The starting design is an 80-residue helical minibinder directed at a TRASH domain-containing protein from unclassified Chloroflexota, possibly just one domain of that protein.

Target: MKRKSAARLVTDPVCKMELHADEAAATLKFNGRQYYFCHTACLHLFEADPLAYVDDTQSEGKGRSRVANG

Starting design: SLMRQIRVARTHRDILREFARNGSPQARRIIRAIIRALRRQGLNDAARRIARLLRENRELPRSVFEEMIRVLEETLARLN

This is the structural model for those sequences.
């Protein structure tokens, strides 16, 4: 059986790429919220001006499903 | 604002410098994000010039990144 990620779908707030949270190349917690990035360059852009990106995305990642405990 | 325009142009120039040195398979997608950020700050000439470079080049060799960097260096010079 393929190992399948149960991680939720999130959107990189910088490049707007959709990715599963466990596929993120980098992550950052900012102002109490977890952000996921497809590339470390997107993390760097976010770090340089987080307020430009924070009101824009990641809403699809909250509250949907949980990883099933096995 | 002028300070946000300078910060945005400088940050994106620095990211493009990293791509010129190291490359990236996501470079095209990230450059599209850069273009959107420049437009959001009203730096439309810079955004148009970078979008043209992205469109005209199937591959992004170092020389194309250097041209994009030059666009942002010229933009920074005008903002000062």
């Amino acid at each position: 059986m393929k190992r399948k990620s149960a991680a939720r779908l999130v959107t990189d707030p910088v490049c707007k790429m959709e990715l599963h949270a466990d596929e993120a190349a980098a992550t950052l917690k900012f102002n109490g919220r977890q952000y996921y990035f497809c590339h470390t360059a997107c993390l760097h852009l976010f770090e340089a001006d987080p307020l430009a990106y924070v009101d824009d995305t990641q809403s699809e990642g909250k509250g949907r499903s949980r990883v099933a405990n096995g | 604002s002028l300070m946000r325009q300078i910060r945005v142009a400088r940050t994106h120039r620095d990211i493009l410098r990293e791509f010129a040195r190291n490359g990236s398979p996501q470079a095209r997608r990230i450059i599209r994000a850069i273009i959107r950020a420049l437009r959001r700050q009203g730096l439309n000439d810079a955004a148009r010039r970078i979008a043209r470079l992205l469109r005209e080049n199937r591959e992004l060799p170092r020389s194309v990144f250097e041209e994009m960097i030059r666009v942002l260096e010229e933009t920074l010079a005008r903002l000062n």

The binder lays its first two helices against the target. From helix 1, His12, Ile15 and Phe19 cover a target helix bearing Ala41, His44 and Leu45, while Arg4 forms a salt bridge with the target's Asp49. From helix 2, Ile30 meets the target's His39, Ala41 and Cys42, Ile34 meets Leu45, and Arg29 and Ala33 lie against Val14, Cys15 and Met17. Between the helices, the binder's Gln26 touches the target's Cys38.

All structures and binding effects here are computed, and none has been tested experimentally. Each variant is compared with the baseline, the best design up to that point.

## Variant 1: R58P

R58P appears to improve predicted binding. Neither arginine nor proline at this binder loop position keeps a contact with the target, so the effect is presumably indirect, perhaps a stiffer loop. Elsewhere, the binder's Arg4 now rests against the target's Asp49, Gln41 hydrogen-bonds to it, and Arg7 reaches the target's Ala48. The binder's Ile15 and Phe19 let go of His44 and Ala41, respectively. R58P enters the baseline.

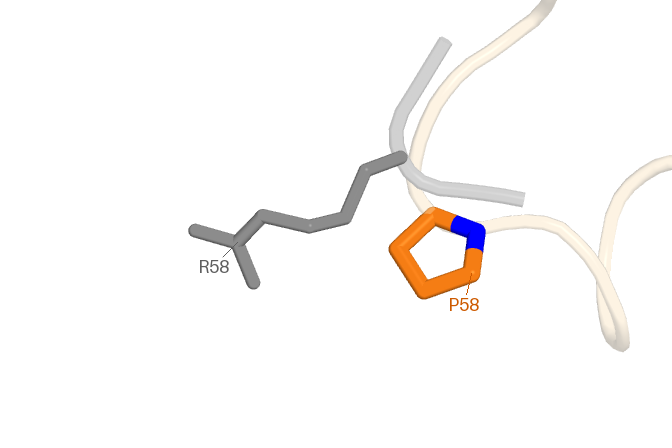
R58P, with the old side chain gray and the new one orange; target residues, blue in these close-ups, are too distant to appear. Throughout, dashed lines are the polar contacts of just the one model drawn; the text follows the consensus of the predictions, so the two can differ.

## Variant 2: R40Y

When R40Y is introduced into the baseline, predicted binding declines. Both side chains at this helix 2 position lie against the target's Ala52, but a rigid aromatic ring may fit less easily than a flexible, charged chain. The target's Ala41 also trades the binder's Ile30 for Phe19, suggesting a shift in seating. Arg40 stays.

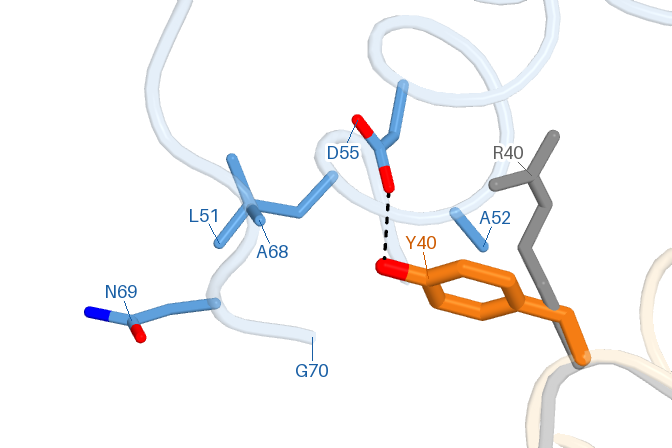
R40Y, with the old binder laid onto the new pose, beside target residues including Leu51, Ala52 and Asp55.

## Variant 3: E18T

In the calculations, E18T appears to compromise binding severely. The binder's Glu18, in helix 1, only grazes the target's His39, yet with threonine there the complex cannot be placed reliably. So light a contact does not explain the drop. Threonine is less suited to helices and lacks glutamate's charge, either of which might matter. Glu18 is kept.

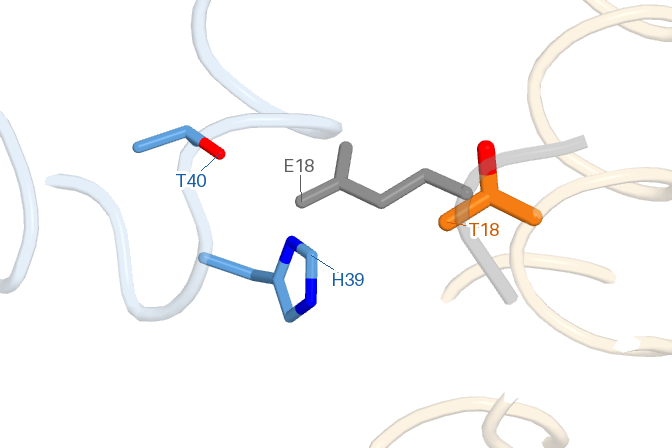
E18T beside the target's His39 and Thr40.

## Variant 4: S24T

With S24T in place, the binder is expected to bind about as before. Ser24, in the loop after helix 1, just brushes the target's His39, whereas threonine, with its extra methyl group, settles against it. The binder's Phe19 also regains the target's Ala41. The added contact brings no clear benefit, and the baseline is unchanged.

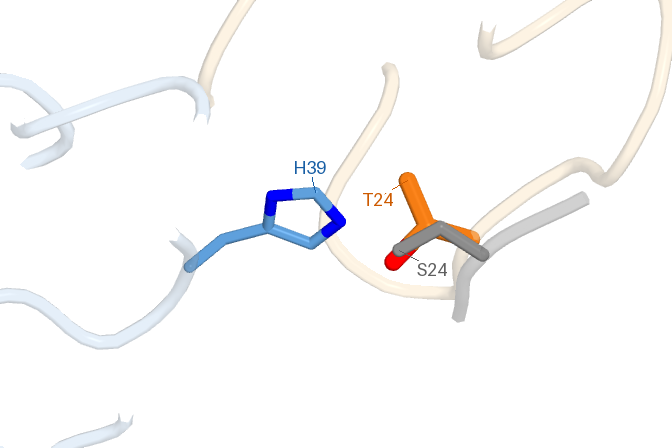
S24T next to the target's His39.

## Variant 5: G23P

G23P may make the binder more potent than the baseline, according to the prediction. Neither residue has a lasting contact with the target. Glycine allows the backbone great freedom and proline very little, so the substitution plausibly steadies the loop joining the two binding helices. G23P is carried forward alongside R58P.

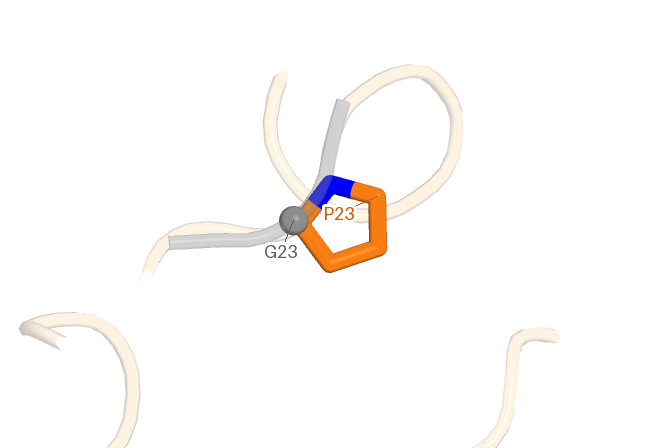
G23P, with no target residue close enough to be drawn.

## Variant 6: E66R

The E66R variant probably binds worse, as modeled. This helix 4 position stays clear of the target before and after, so contacts offer no explanation. Reversing a charge on an already arginine-rich binder could upset its own electrostatic balance. Glu66 remains.

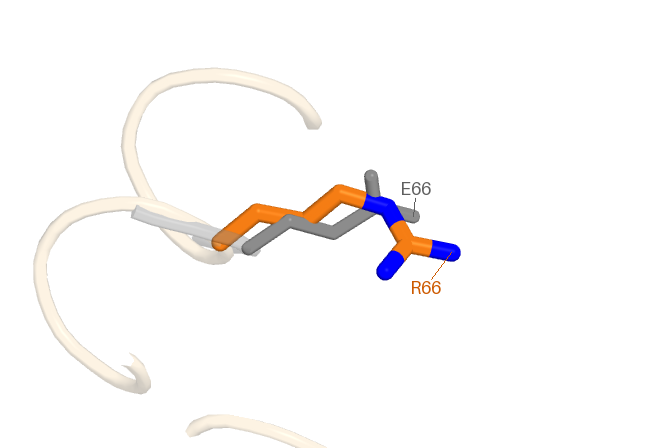
E66R, with no target residue within drawing range.

## Variant 7: R4N

R4N appears to impair predicted binding. The binder's Arg4, near the beginning of helix 1, lies against the target's Asp49, and asparagine loses that contact. A short, neutral amide probably lacks both the reach and the positive charge that suit this acidic residue. The baseline keeps Arg4.

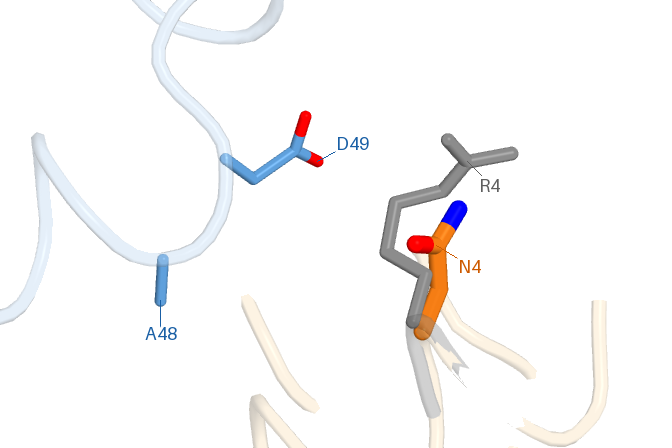
R4N near the target's Ala48 and Asp49.

## Variant 8: I30L

When I30L is introduced, predicted binding falls sharply. The binder's Ile30 nestles from helix 2 among the target's His39, Ala41 and Cys42, while the leucine variant yields no trustworthy arrangement of the complex. The two residues are equally large and similarly hydrophobic, but leucine branches one carbon farther from the backbone, so this site seems to select for shape. Ile30 is retained.

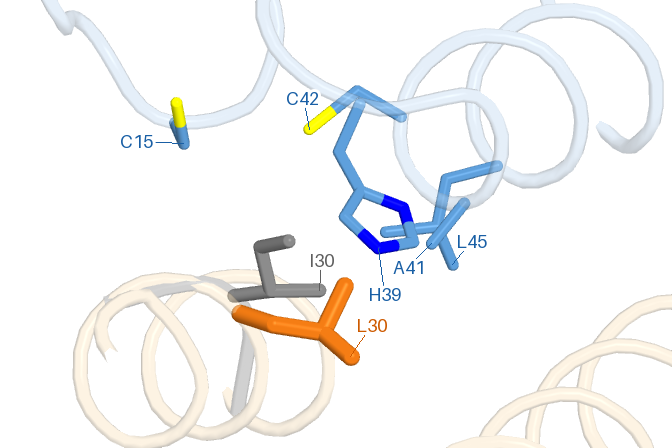
I30L, with the variant laid onto the earlier design's pose, among the target's Cys15, His39, Ala41, Cys42 and Leu45.

## Variant 9: V8I

By the calculations, V8I appears to be neutral. In helix 1, valine scarcely reaches the target's Asp49, and the longer isoleucine makes fuller contact. Extra hydrocarbon beside a charged carboxylate would be expected to offer little, which fits the result. Val8 stays.

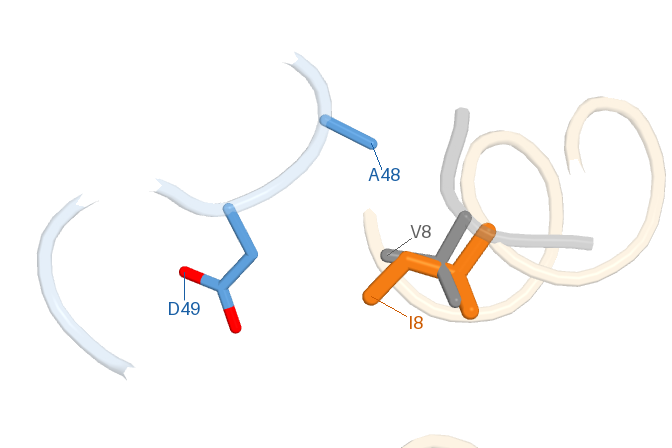
V8I beside the target's Ala48 and Asp49.

## Variant 10: H12I

Once H12I is made, the binder is predicted to bind far more tightly. Both residues face the target's Leu45 from helix 1, but an aliphatic side chain likely suits that hydrophobic partner better than a polar imidazole ring. The binder's Val8 now also meets the target's Ala48, and Thr11 meets Leu45, as though the helix sits more snugly. H12I joins the two prolines in the baseline.

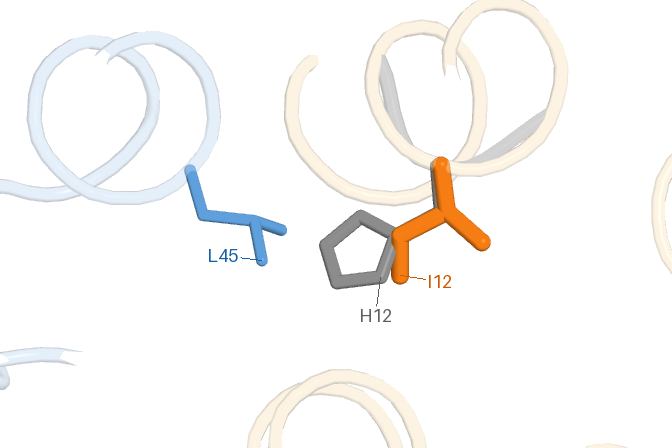
H12I against the target's Leu45.

## Variant 11: Q41H

Q41H may leave the binder about as potent as the baseline, in the prediction. Glutamine at this helix 2 position hydrogen-bonds to the target's Asp49, and histidine keeps the bond while also leaning against that residue. The binder's Val8 loses the target's Ala48. Either hydrogen-bond donor seems adequate, and Gln41 remains.

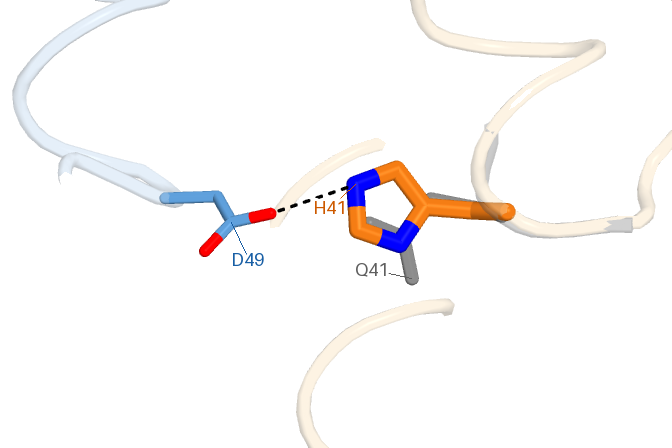
Q41H beside the target's Asp49.

## Variant 12: I12V

The I12V variant probably binds about equally well, as modeled. Valine is one carbon shorter and only skims the target's Leu45, where isoleucine makes firm contact. The earlier gain at this binder position may therefore owe more to replacing histidine with a compact, nonpolar residue than to close contact with Leu45. Ile12 is kept.

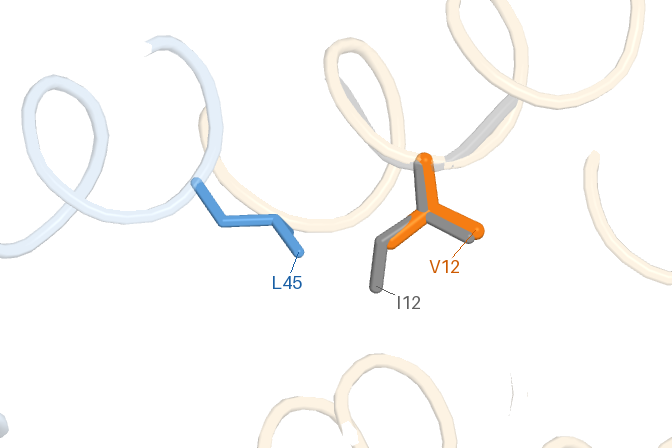
I12V facing the target's Leu45.

## Variant 13: R36I

R36I appears to have little effect on predicted binding. The binder's Arg36, in helix 2, hydrogen-bonds to the backbone of the target's Val14. Isoleucine cannot make that bond and finds no stable contact in its place. The bond seems dispensable, perhaps because water can satisfy the same backbone group. The baseline is unchanged.

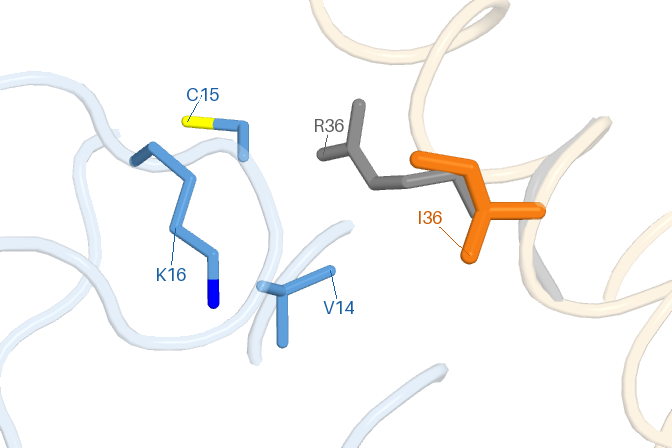
R36I near the target's Val14, Cys15 and Lys16.

## Variant 14: R7Q

When R7Q is introduced, predicted binding holds roughly steady. From helix 1, Arg7 lies along the target's Ala48 and hydrogen-bonds to its backbone. The shorter glutamine hardly reaches it, and the binder's Val8 loses Ala48 too. These contacts apparently contribute little. Arg7 stays.

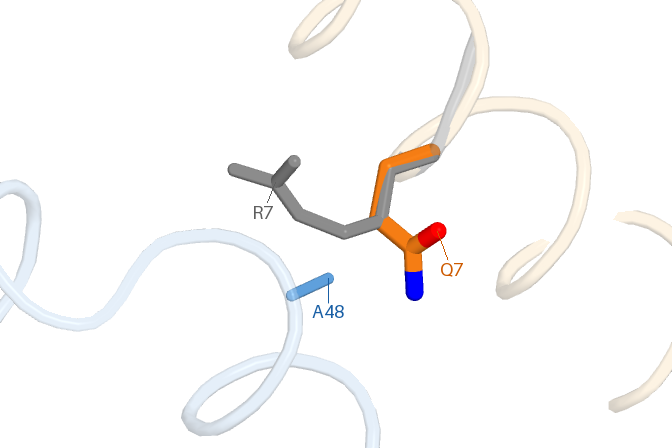
R7Q beside the target's Ala48.

## Variant 15: F19W

In the calculations, F19W appears to be neutral. In the baseline, Phe19 of helix 1 rests on the target's His39, and the larger tryptophan spans both His39 and Ala41. The binder's Ser24 gains a hydrogen bond to His39, while Arg29 loses its bond to the backbone of the target's Cys15. Gains and losses may cancel, and Phe19 is retained.

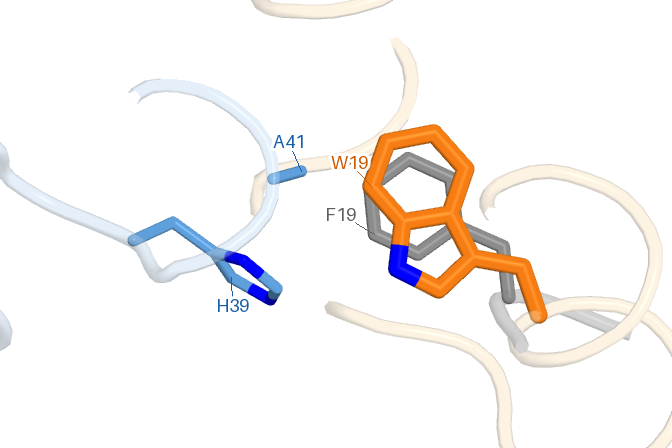
F19W beside the target's His39 and Ala41.

## Variant 16: S24D

With S24D in place, the binder is expected to bind much as before. Aspartate turns serine's glancing contact with the target's His39 into a hydrogen bond, and the binder's Gln26 also meets His39. Arg29 again loses its bond to the target's Cys15 backbone. As with threonine, engaging His39 more closely from this loop brings no net gain, so Ser24 stays.

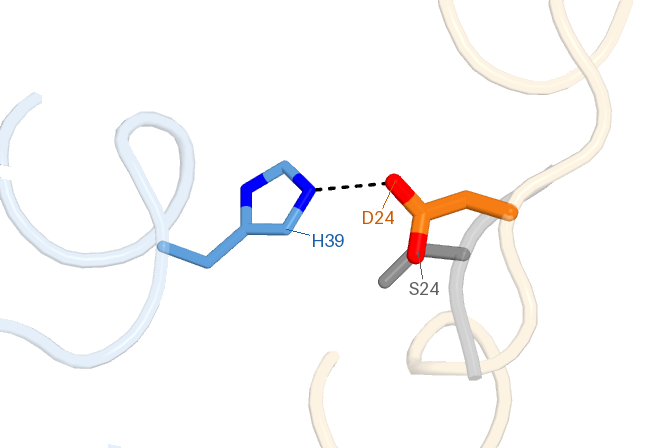
S24D next to the target's His39.

## What the target asks of a binder

The best design carries H12I, G23P and R58P. It is predicted to bind far better than the starting design, with a confidently modeled interface.

Final design: SLMRQIRVARTIRDILREFARNPSPQARRIIRAIIRALRRQGLNDAARRIARLLRENPELPRSVFEEMIRVLEETLARLN

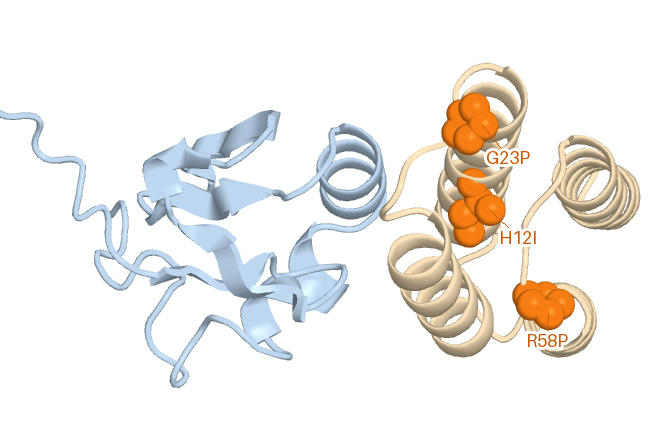
The whole final complex, with the target pale blue, the binder pale orange, and side chains that differ from the start as orange spheres.

The predictions favor nonpolar coverage of the target's Ala41, Cys42 and Leu45. Binder position 30 needs isoleucine rather than leucine, and position 12 does well with isoleucine or valine in place of histidine. The binder's Thr11, Ile15 and Ile34 complete this patch, while Arg29 and Ala33 cover the neighboring target surface around Cys15, though none of these is varied here.

Around that core, the predictions favor a long, positive side chain at binder position 4 for the target's Asp49, and arginine over tyrosine at 40. They accept glutamine or histidine at 41 and either phenylalanine or tryptophan at 19. Away from the target, they favor prolines at loop positions 23 and 58.

The substitutions to avoid are I30L and E18T above all, then R4N, R40Y and E66R. Adding contacts at binder positions 8 and 24, or removing backbone hydrogen bonds at 7 and 36, changes predicted binding very little. The models reward a well-fitted core and, it seems, steadier loops more than extra contacts at the rim.